Biochemist: How does a small helical binder grip a surface where greasy side chains lie among acids, amides and loop backbone? That is the problem posed by this site on a bacterial BrnT family toxin.

The target is: MEIFEGIDGFQWDVSNIEKNHLKHDVLSSECEEIFFNNPLLVFEDIKHSHHEARYYVLGKTNNNRSLFVVFAVRNKLIRVISARDMSKKERSIYETEAKKNTDV

The starting binder is: EKEAEKAVKEIIKNIKEIIKTGSKEEQKKAAKAYRKLYEKYKKTMKDRRLLLKFNLALVALEKKVKQ

Structure prediction before any mutation:
């Protein structure tokens, strides 16, 4: 909860807007989509939180693409650091947790 | 649209309060009701920033309920 307190949107600039598209074929729009769709599983990335707090999410795009996204929060904006398709292990975790959340 | 935006702002505020002070049963009931309302507003509401805030507050509430 605290990581999303007061979030106002997304931060994109030249350093990150095409990075994941070029590297992993993930559009910035797809990264944004997962934050509007459910389930969305959020984890703190303790190992990479030395300089600033980092988090990762497992989520689905509007076209049901399963993404793993690493982000930080800067000035109440979500800044995507890296994004790629989920690994097999990550998809398994996501599907297990999604079944727990599918009841209304 | 103006009335929907006002309603969503109040819902976000209520979600935050229910997370802090609600019983488990109140949290579960609120999560179910507000998730349905989010899916309705997602289709029609133009204020994408407010929709983002709504979904993220709901994710937090749903995480609190899940045990």
């Amino acid at each position: 909860m605290e990581i999303f307190e007061g979030i106002d949107g997304f931060q994109w600039d030249v350093s990150n807007i095409e990075k994941n598209h070029l590297k992993h074929d993930v559009l910035s729009s797809e990264c944004e989509e997962i934050f509007f769709n459910n389930p969305l599983l959020v984890f703190e990335d303790i190992k990479h939180s030395h300089h600033e707090a980092r988090y990762y999410v497992l989520g689905k795009t509007n076209n049901n693409r399963s993404l793993f996204v690493v982000f930080a929060v800067r000035n109440k904006l979500i800044r995507v650091i890296s994004a790629r398709d989920m690994s097999k292990k990550e998809r398994s975790i996501y599907e297990t947790e999604a079944k727990k959340n599918t009841d209304v | 649209e103006k009335e929907a935006e006002k309603a969503v702002k109040e819902i976000i505020k209520n979600i935050k309060e229910i997370i802090k002070t609600g019983s488990k049963e109140e949290q579960k009931k609120a999560a179910k009701a507000y998730r349905k309302l989010y899916e309705k507003y997602k289709k029609t509401m133009k204020d994408r920033r407010l929709l983002l805030k709504f979904n993220l507050a709901l994710v937090a509430l749903e995480k609190k309920v899940k045990q």

Structural biologist: It starts by laying its third helix across the target's Phe4, Ile7, Phe35, Phe36 and Leu40, while polar side chains reach Asp8, Asn37 and Asn38. Every structure and outcome here is computed, and none is measured.

Biochemist: Take the binder's Leu56 to Ala. That leucine, on the third helix, rests against the target's Phe4 and Ile7.

Structural biologist: The predicted loss is large. Alanine still touches Phe4 but no longer reaches Ile7. A methyl group probably leaves this hydrophobic patch underfilled, so the starting sequence remains the working design.

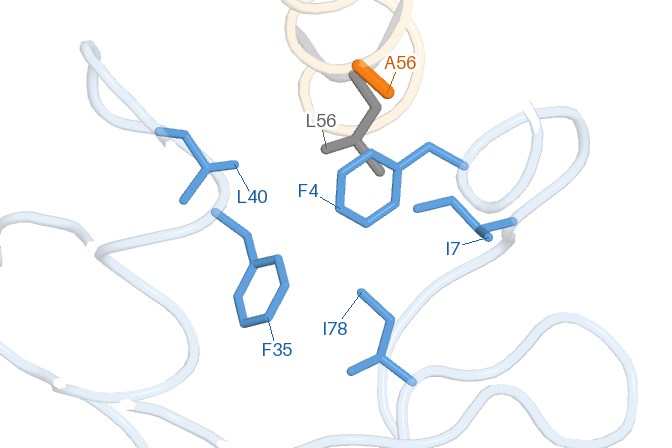
Leu56 to Ala, with the old side chain in gray, the new one in orange, and target residues, including Phe4 and Ile7, in blue. Here and below, any dashes link polar atoms that lie close in one sampled model; a bond that most other predictions lack is treated as absent in the text.

Biochemist: What about Glu39 to Gln together with Leu52 to Val? The binder's Glu39, on the second helix, grazes the target's Asn38, while Leu52, on the third, covers its Gly9, Phe10, Phe35 and Phe36.

Structural biologist: The calculation strongly disfavors the pair. Glutamine gains a hydrogen bond to Asn38, but valine loses Gly9 and Phe35, and neighboring contacts rearrange. The shorter side chain is a plausible cause, though neither replacement is isolated.

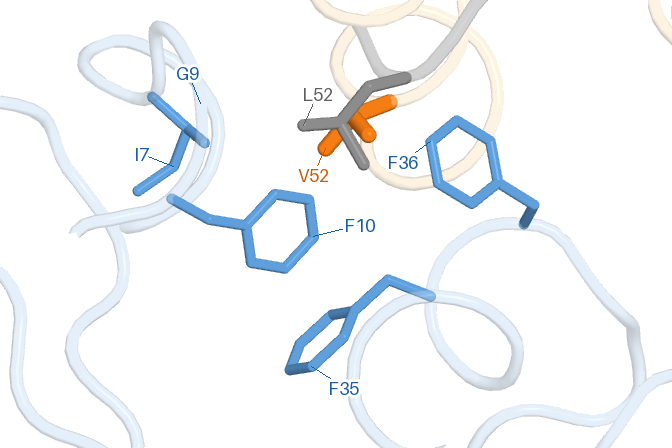
Leu52 to Val, with the target's Gly9, Phe10, Phe35 and Phe36.

Biochemist: Nearby, the binder's Leu51 leans on the target's Phe36. How does Leu51 to Phe fare?

Structural biologist: It comes out behind in the prediction. The ring meets the same Phe36 and finds no other partner. The contacts don't explain the loss, although a rigid ring may fit less comfortably.

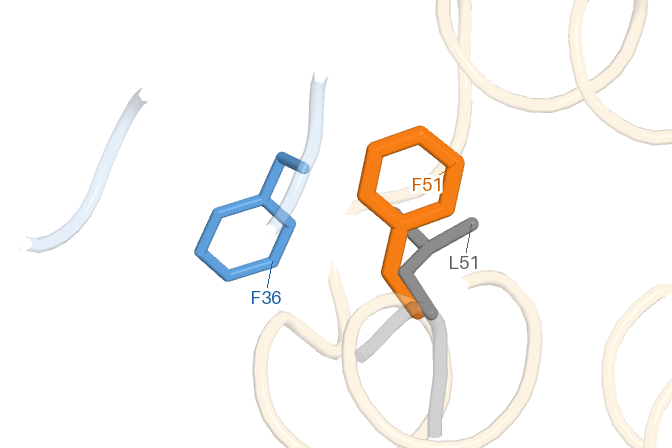
Leu51 to Phe, beside the target's Phe36.

Biochemist: Farther along that helix, Ala60 touches the target's Met1. And Ala60 to Leu?

Structural biologist: The prediction is essentially unchanged. Leucine reaches the target's Phe4 as well as Met1, so there seems to be room, but the added contact brings no evident benefit. Alanine stays.

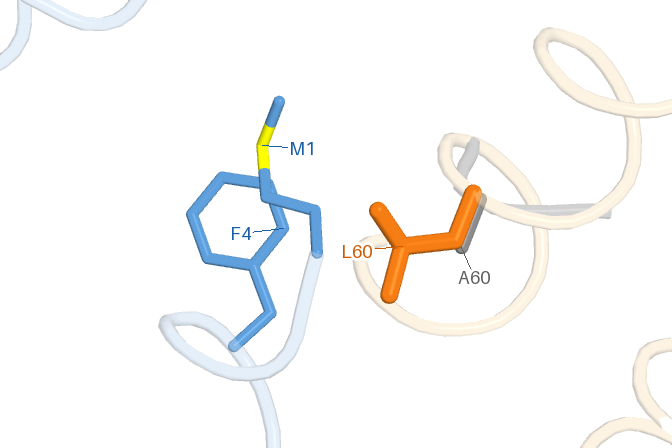
Ala60 to Leu, with the target's Met1 and Phe4.

Biochemist: Consider Glu3 to Met, in the binder's first helix, where the glutamate has no steady contact with the target.

Structural biologist: The predicted effect is positive, and Met3 enters the working design. Methionine makes no lasting contact either, so the interface offers no explanation. An indirect effect on the helix or the binder's charge is conceivable.

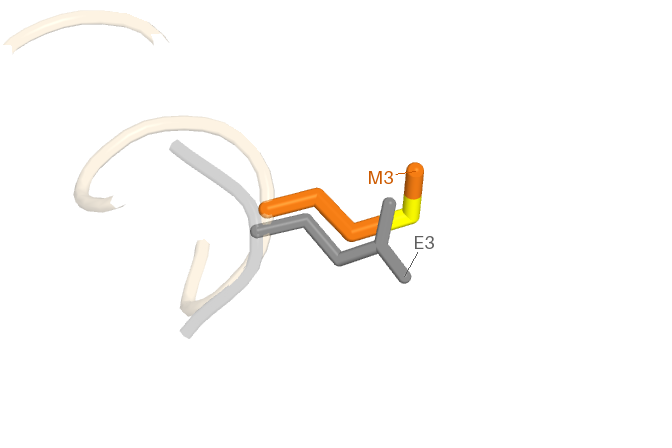
Glu3 to Met, with no target residue close enough to be drawn.

Biochemist: The binder's Lys53, on the third helix, forms a salt bridge with the target's Asp8 and a hydrogen bond to its Ile7 backbone. What does Lys53 to His do?

Structural biologist: It is predicted to destabilize the complex. Histidine keeps the backbone bond and lies against the target's Gly6 and Ile7, but the salt bridge disappears. Being shorter and mostly uncharged, it probably makes a poorer partner for the aspartate.

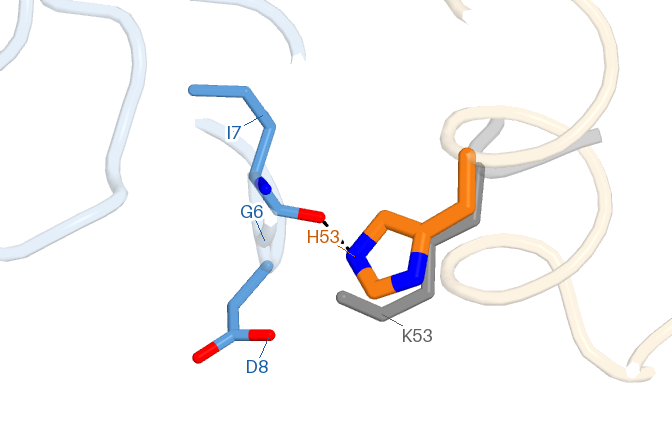
Lys53 to His, with the target's Gly6, Ile7 and Asp8.

Biochemist: On the binder's second helix, Arg35 lies against the target's Asn38 and hydrogen-bonds to it. What happens with Arg35 to Gln?

Structural biologist: The calculation shows no real preference. Glutamine only brushes Asn38, which suggests that the arginine's bond contributes little. The working design keeps arginine.

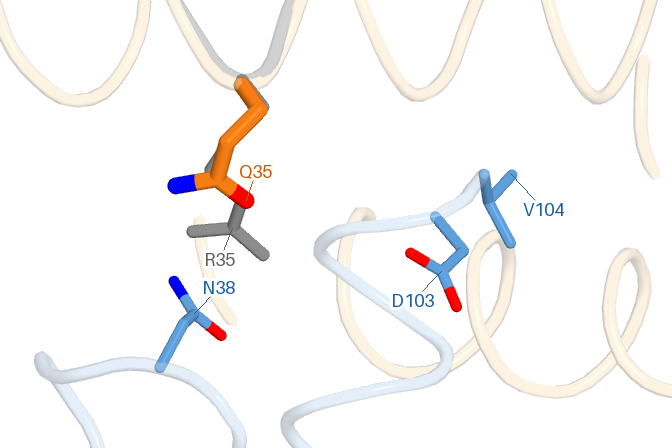
Arg35 to Gln, with the target's Asn38, Asp103 and Val104.

Biochemist: And Arg49 to Thr? This third-helix arginine rests on the target's Asp8.

Structural biologist: That variant comes out level in the prediction and isn't adopted. Threonine stays against Asp8 and hydrogen-bonds to its backbone. A small polar residue apparently suffices, perhaps because the binder's Lys53 still supplies a positive charge.

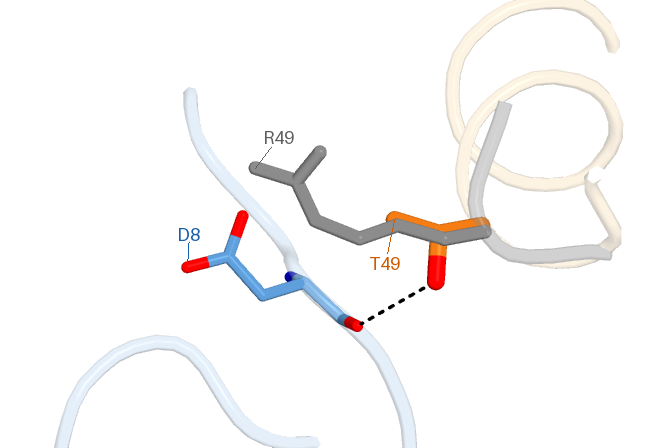
Arg49 to Thr, beside the target's Asp8.

Biochemist: Return to the binder's Leu56, against the target's Phe4 and Ile7, and make it Leu56 to Phe.

Structural biologist: The predicted effect is strongly negative. The ring keeps both partners and adds the target's Phe35 and Ile78, but the binder's Asn55 slips off the target's Phe36. The extra bulk may disturb how the helix sits, so touching more need not mean fitting better.

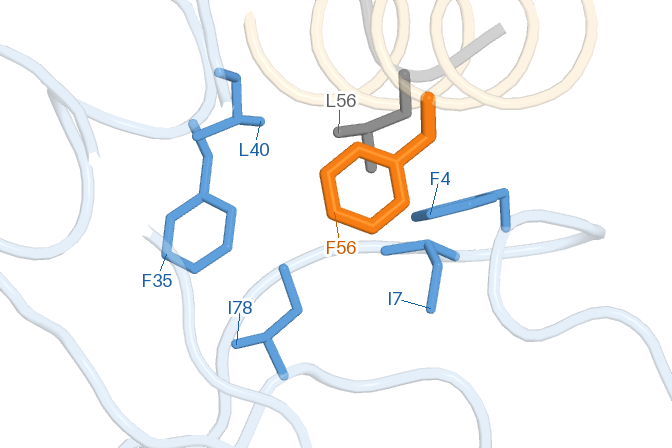
Leu56 to Phe, among the target's Phe4, Ile7, Phe35, Leu40 and Ile78.

Biochemist: What about Leu56 to Tyr, which brings a hydroxyl to that same Phe4 and Ile7 patch?

Structural biologist: It falls far behind in the prediction. Tyrosine touches the target's Phe4 and Phe35 and bonds to the Phe35 backbone, but loses Ile7. The binder's Asn55 again leaves Phe36, and its Arg35 leaves Asn38. Taken with alanine and phenylalanine, this suggests a space suited to leucine's size and shape.

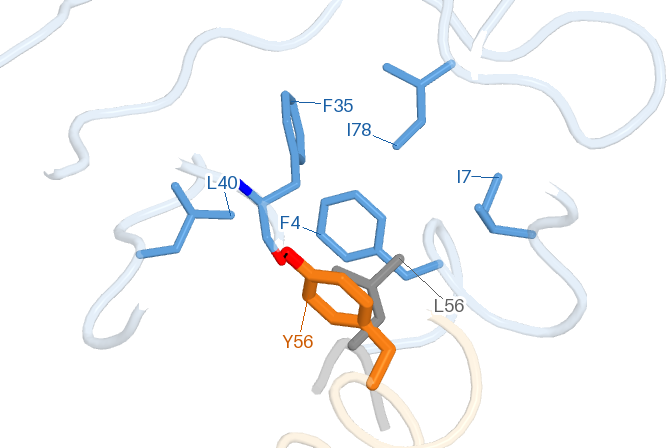
Leu56 to Tyr, among the target's Phe4, Ile7, Phe35, Leu40 and Ile78.

Biochemist: The binder's Lys42, on the second helix, hydrogen-bonds to the target's Asn37 and to the backbone of its Phe36. How about Lys42 to Tyr?

Structural biologist: The calculation disfavors it. Tyrosine lies on Phe36 and bonds to the target's Asn37 and Asn62, but the backbone bond goes, as does the bond from the binder's Asn55 to the target's Asn38. A flexible amine probably serves this polar network better than a ring.

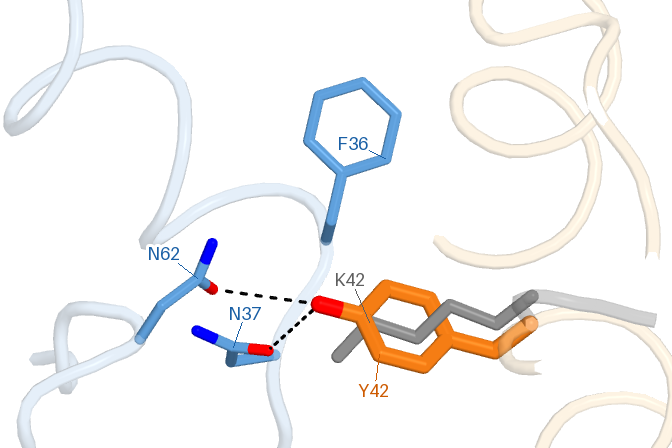
Lys42 to Tyr, with the target's Phe36, Asn37 and Asn62.

Biochemist: Now combine Arg35 to His with Asn55 to Phe. Both original binder residues hydrogen-bond to the target's Asn38, and Asn55 also bonds to its Phe35 backbone and touches Phe36.

Structural biologist: Together they give a predicted loss. Histidine preserves the arginine's contacts, while phenylalanine spreads over the target's Phe35, Phe36, Asn37, Asn38 and Leu40 without the asparagine's hydrogen bonds. Covering polar groups without satisfying them may be costly, but the blame can't be assigned to either replacement alone.

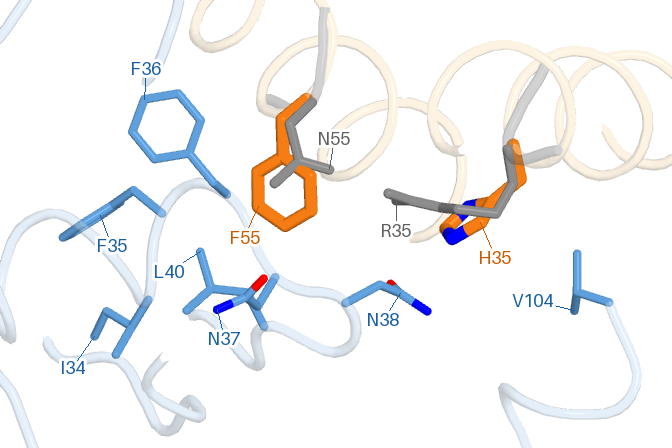
Asn55 to Phe and Arg35 to His, with the target's Phe35, Phe36, Asn37, Asn38 and Leu40.

Biochemist: What of Lys16 to His with Lys63 to Val? The binder's Lys16, on the first helix, just grazes the target's Glu5. Lys63, on the third, touches its Met1 and bonds to its Val42 backbone.

Structural biologist: This pair is predicted to stabilize the complex, and both join Met3 in the working design. Histidine settles against Glu5, and valine keeps Met1, though the Val42 bond is lost, along with the bond from the binder's Asn55 to the target's Asn38. Closer contact at Glu5 or a nonpolar neighbor for Met1 could be responsible, and the variant doesn't separate them.

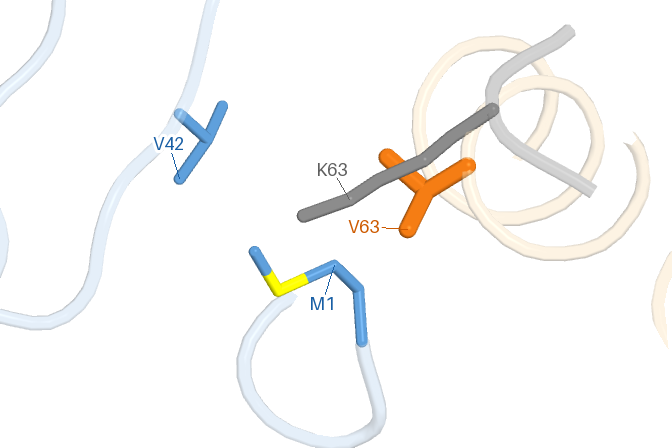
Lys63 to Val, with the target's Met1 and Val42.

Biochemist: On the binder's second helix, take Lys32 to Ala with Arg35 to Tyr. The lysine touches the target's Val104, and the arginine now simply rests on its Asn38.

Structural biologist: The predicted effect is neutral, so neither is kept. Alanine loses Val104, and tyrosine stays on Asn38. The binder's Asn55 regains its Asn38 bond, while its Leu52 loses the target's Phe35. These changes may be minor, or they may cancel.

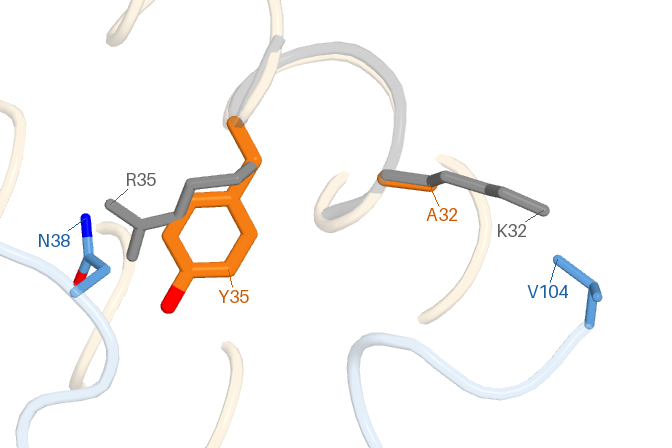
Arg35 to Tyr and Lys32 to Ala, with the target's Asn38 and Val104.

Biochemist: And Arg35 to Trp alone, from that same position against the target's Asn38?

Structural biologist: It is disfavored by the calculation. Tryptophan also rests on Asn38, the binder's Asn55 bonds to that residue again, and its Lys20 gains a salt bridge with the target's Glu5. Nothing in those contacts accounts for the loss, although indole may be too bulky here.

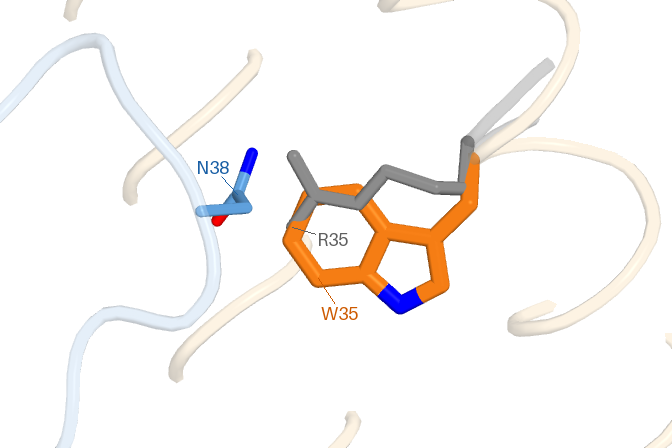
Arg35 to Trp, beside the target's Asn38.

Biochemist: The binder's His16 lies against the target's Glu5. What does His16 to Trp do?

Structural biologist: It brings a predicted gain and is carried into the working design. Tryptophan keeps Glu5 and extends to the target's Phe4, probably covering more of the hydrophobic patch. The Lys20 salt bridge and Asn55 bond appear here too, but they also accompany the disfavored Trp35, making the Phe4 contact the likelier explanation.

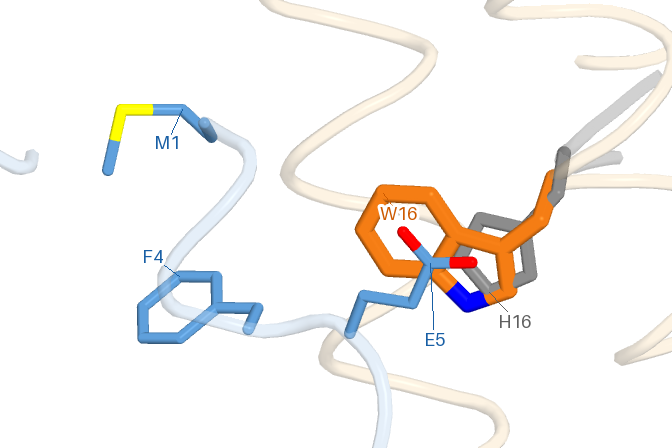
His16 to Trp, with the target's Met1, Phe4 and Glu5.

Biochemist: Which design is best overall?

Structural biologist: That one, which carries Glu3 to Met, Lys16 to Trp and Lys63 to Val. It comes out far ahead of the start in the prediction, with a confidently modelled interface.

Its sequence is: EKMAEKAVKEIIKNIWEIIKTGSKEEQKKAAKAYRKLYEKYKKTMKDRRLLLKFNLALVALEVKVKQ

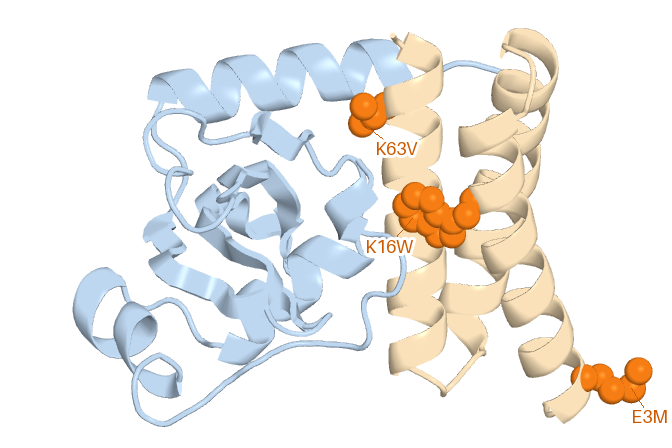
The whole final complex, with the target in pale blue, the binder in pale orange, and side chains that differ from the start as orange spheres.

Biochemist: So what does this target want from a binder?

Structural biologist: The predictions favor a closely fitted aliphatic face on the third helix. Leu56 against the target's Phe4 and Ile7 is the clearest preference. Leu51 does better than a phenylalanine beside the target's Phe36, and Leu52 appears suited to the patch around its Phe10 and Phe35, though that evidence comes from a paired replacement.

Around this face, they favor the binder's Lys53 for the target's Asp8, Lys42 for its Phe36 backbone and Asn37, and probably Asn55 for its Phe35 backbone and Asn38. A large aromatic is favored at binder position 16, beside the target's Phe4 and Glu5. Val63 is supported only as part of a pair, and the benefit of Met3 is unexplained. Binder positions 49 and 60 tolerate the alternatives tried, and position 35 accepts glutamine.

The predictions argue against shrinking Leu56, putting rings at binder positions 42, 51, 53 or 56, or placing tryptophan at 35. Above all, they discourage trading a well-fitted leucine or a lysine's polar bonds for broader contact.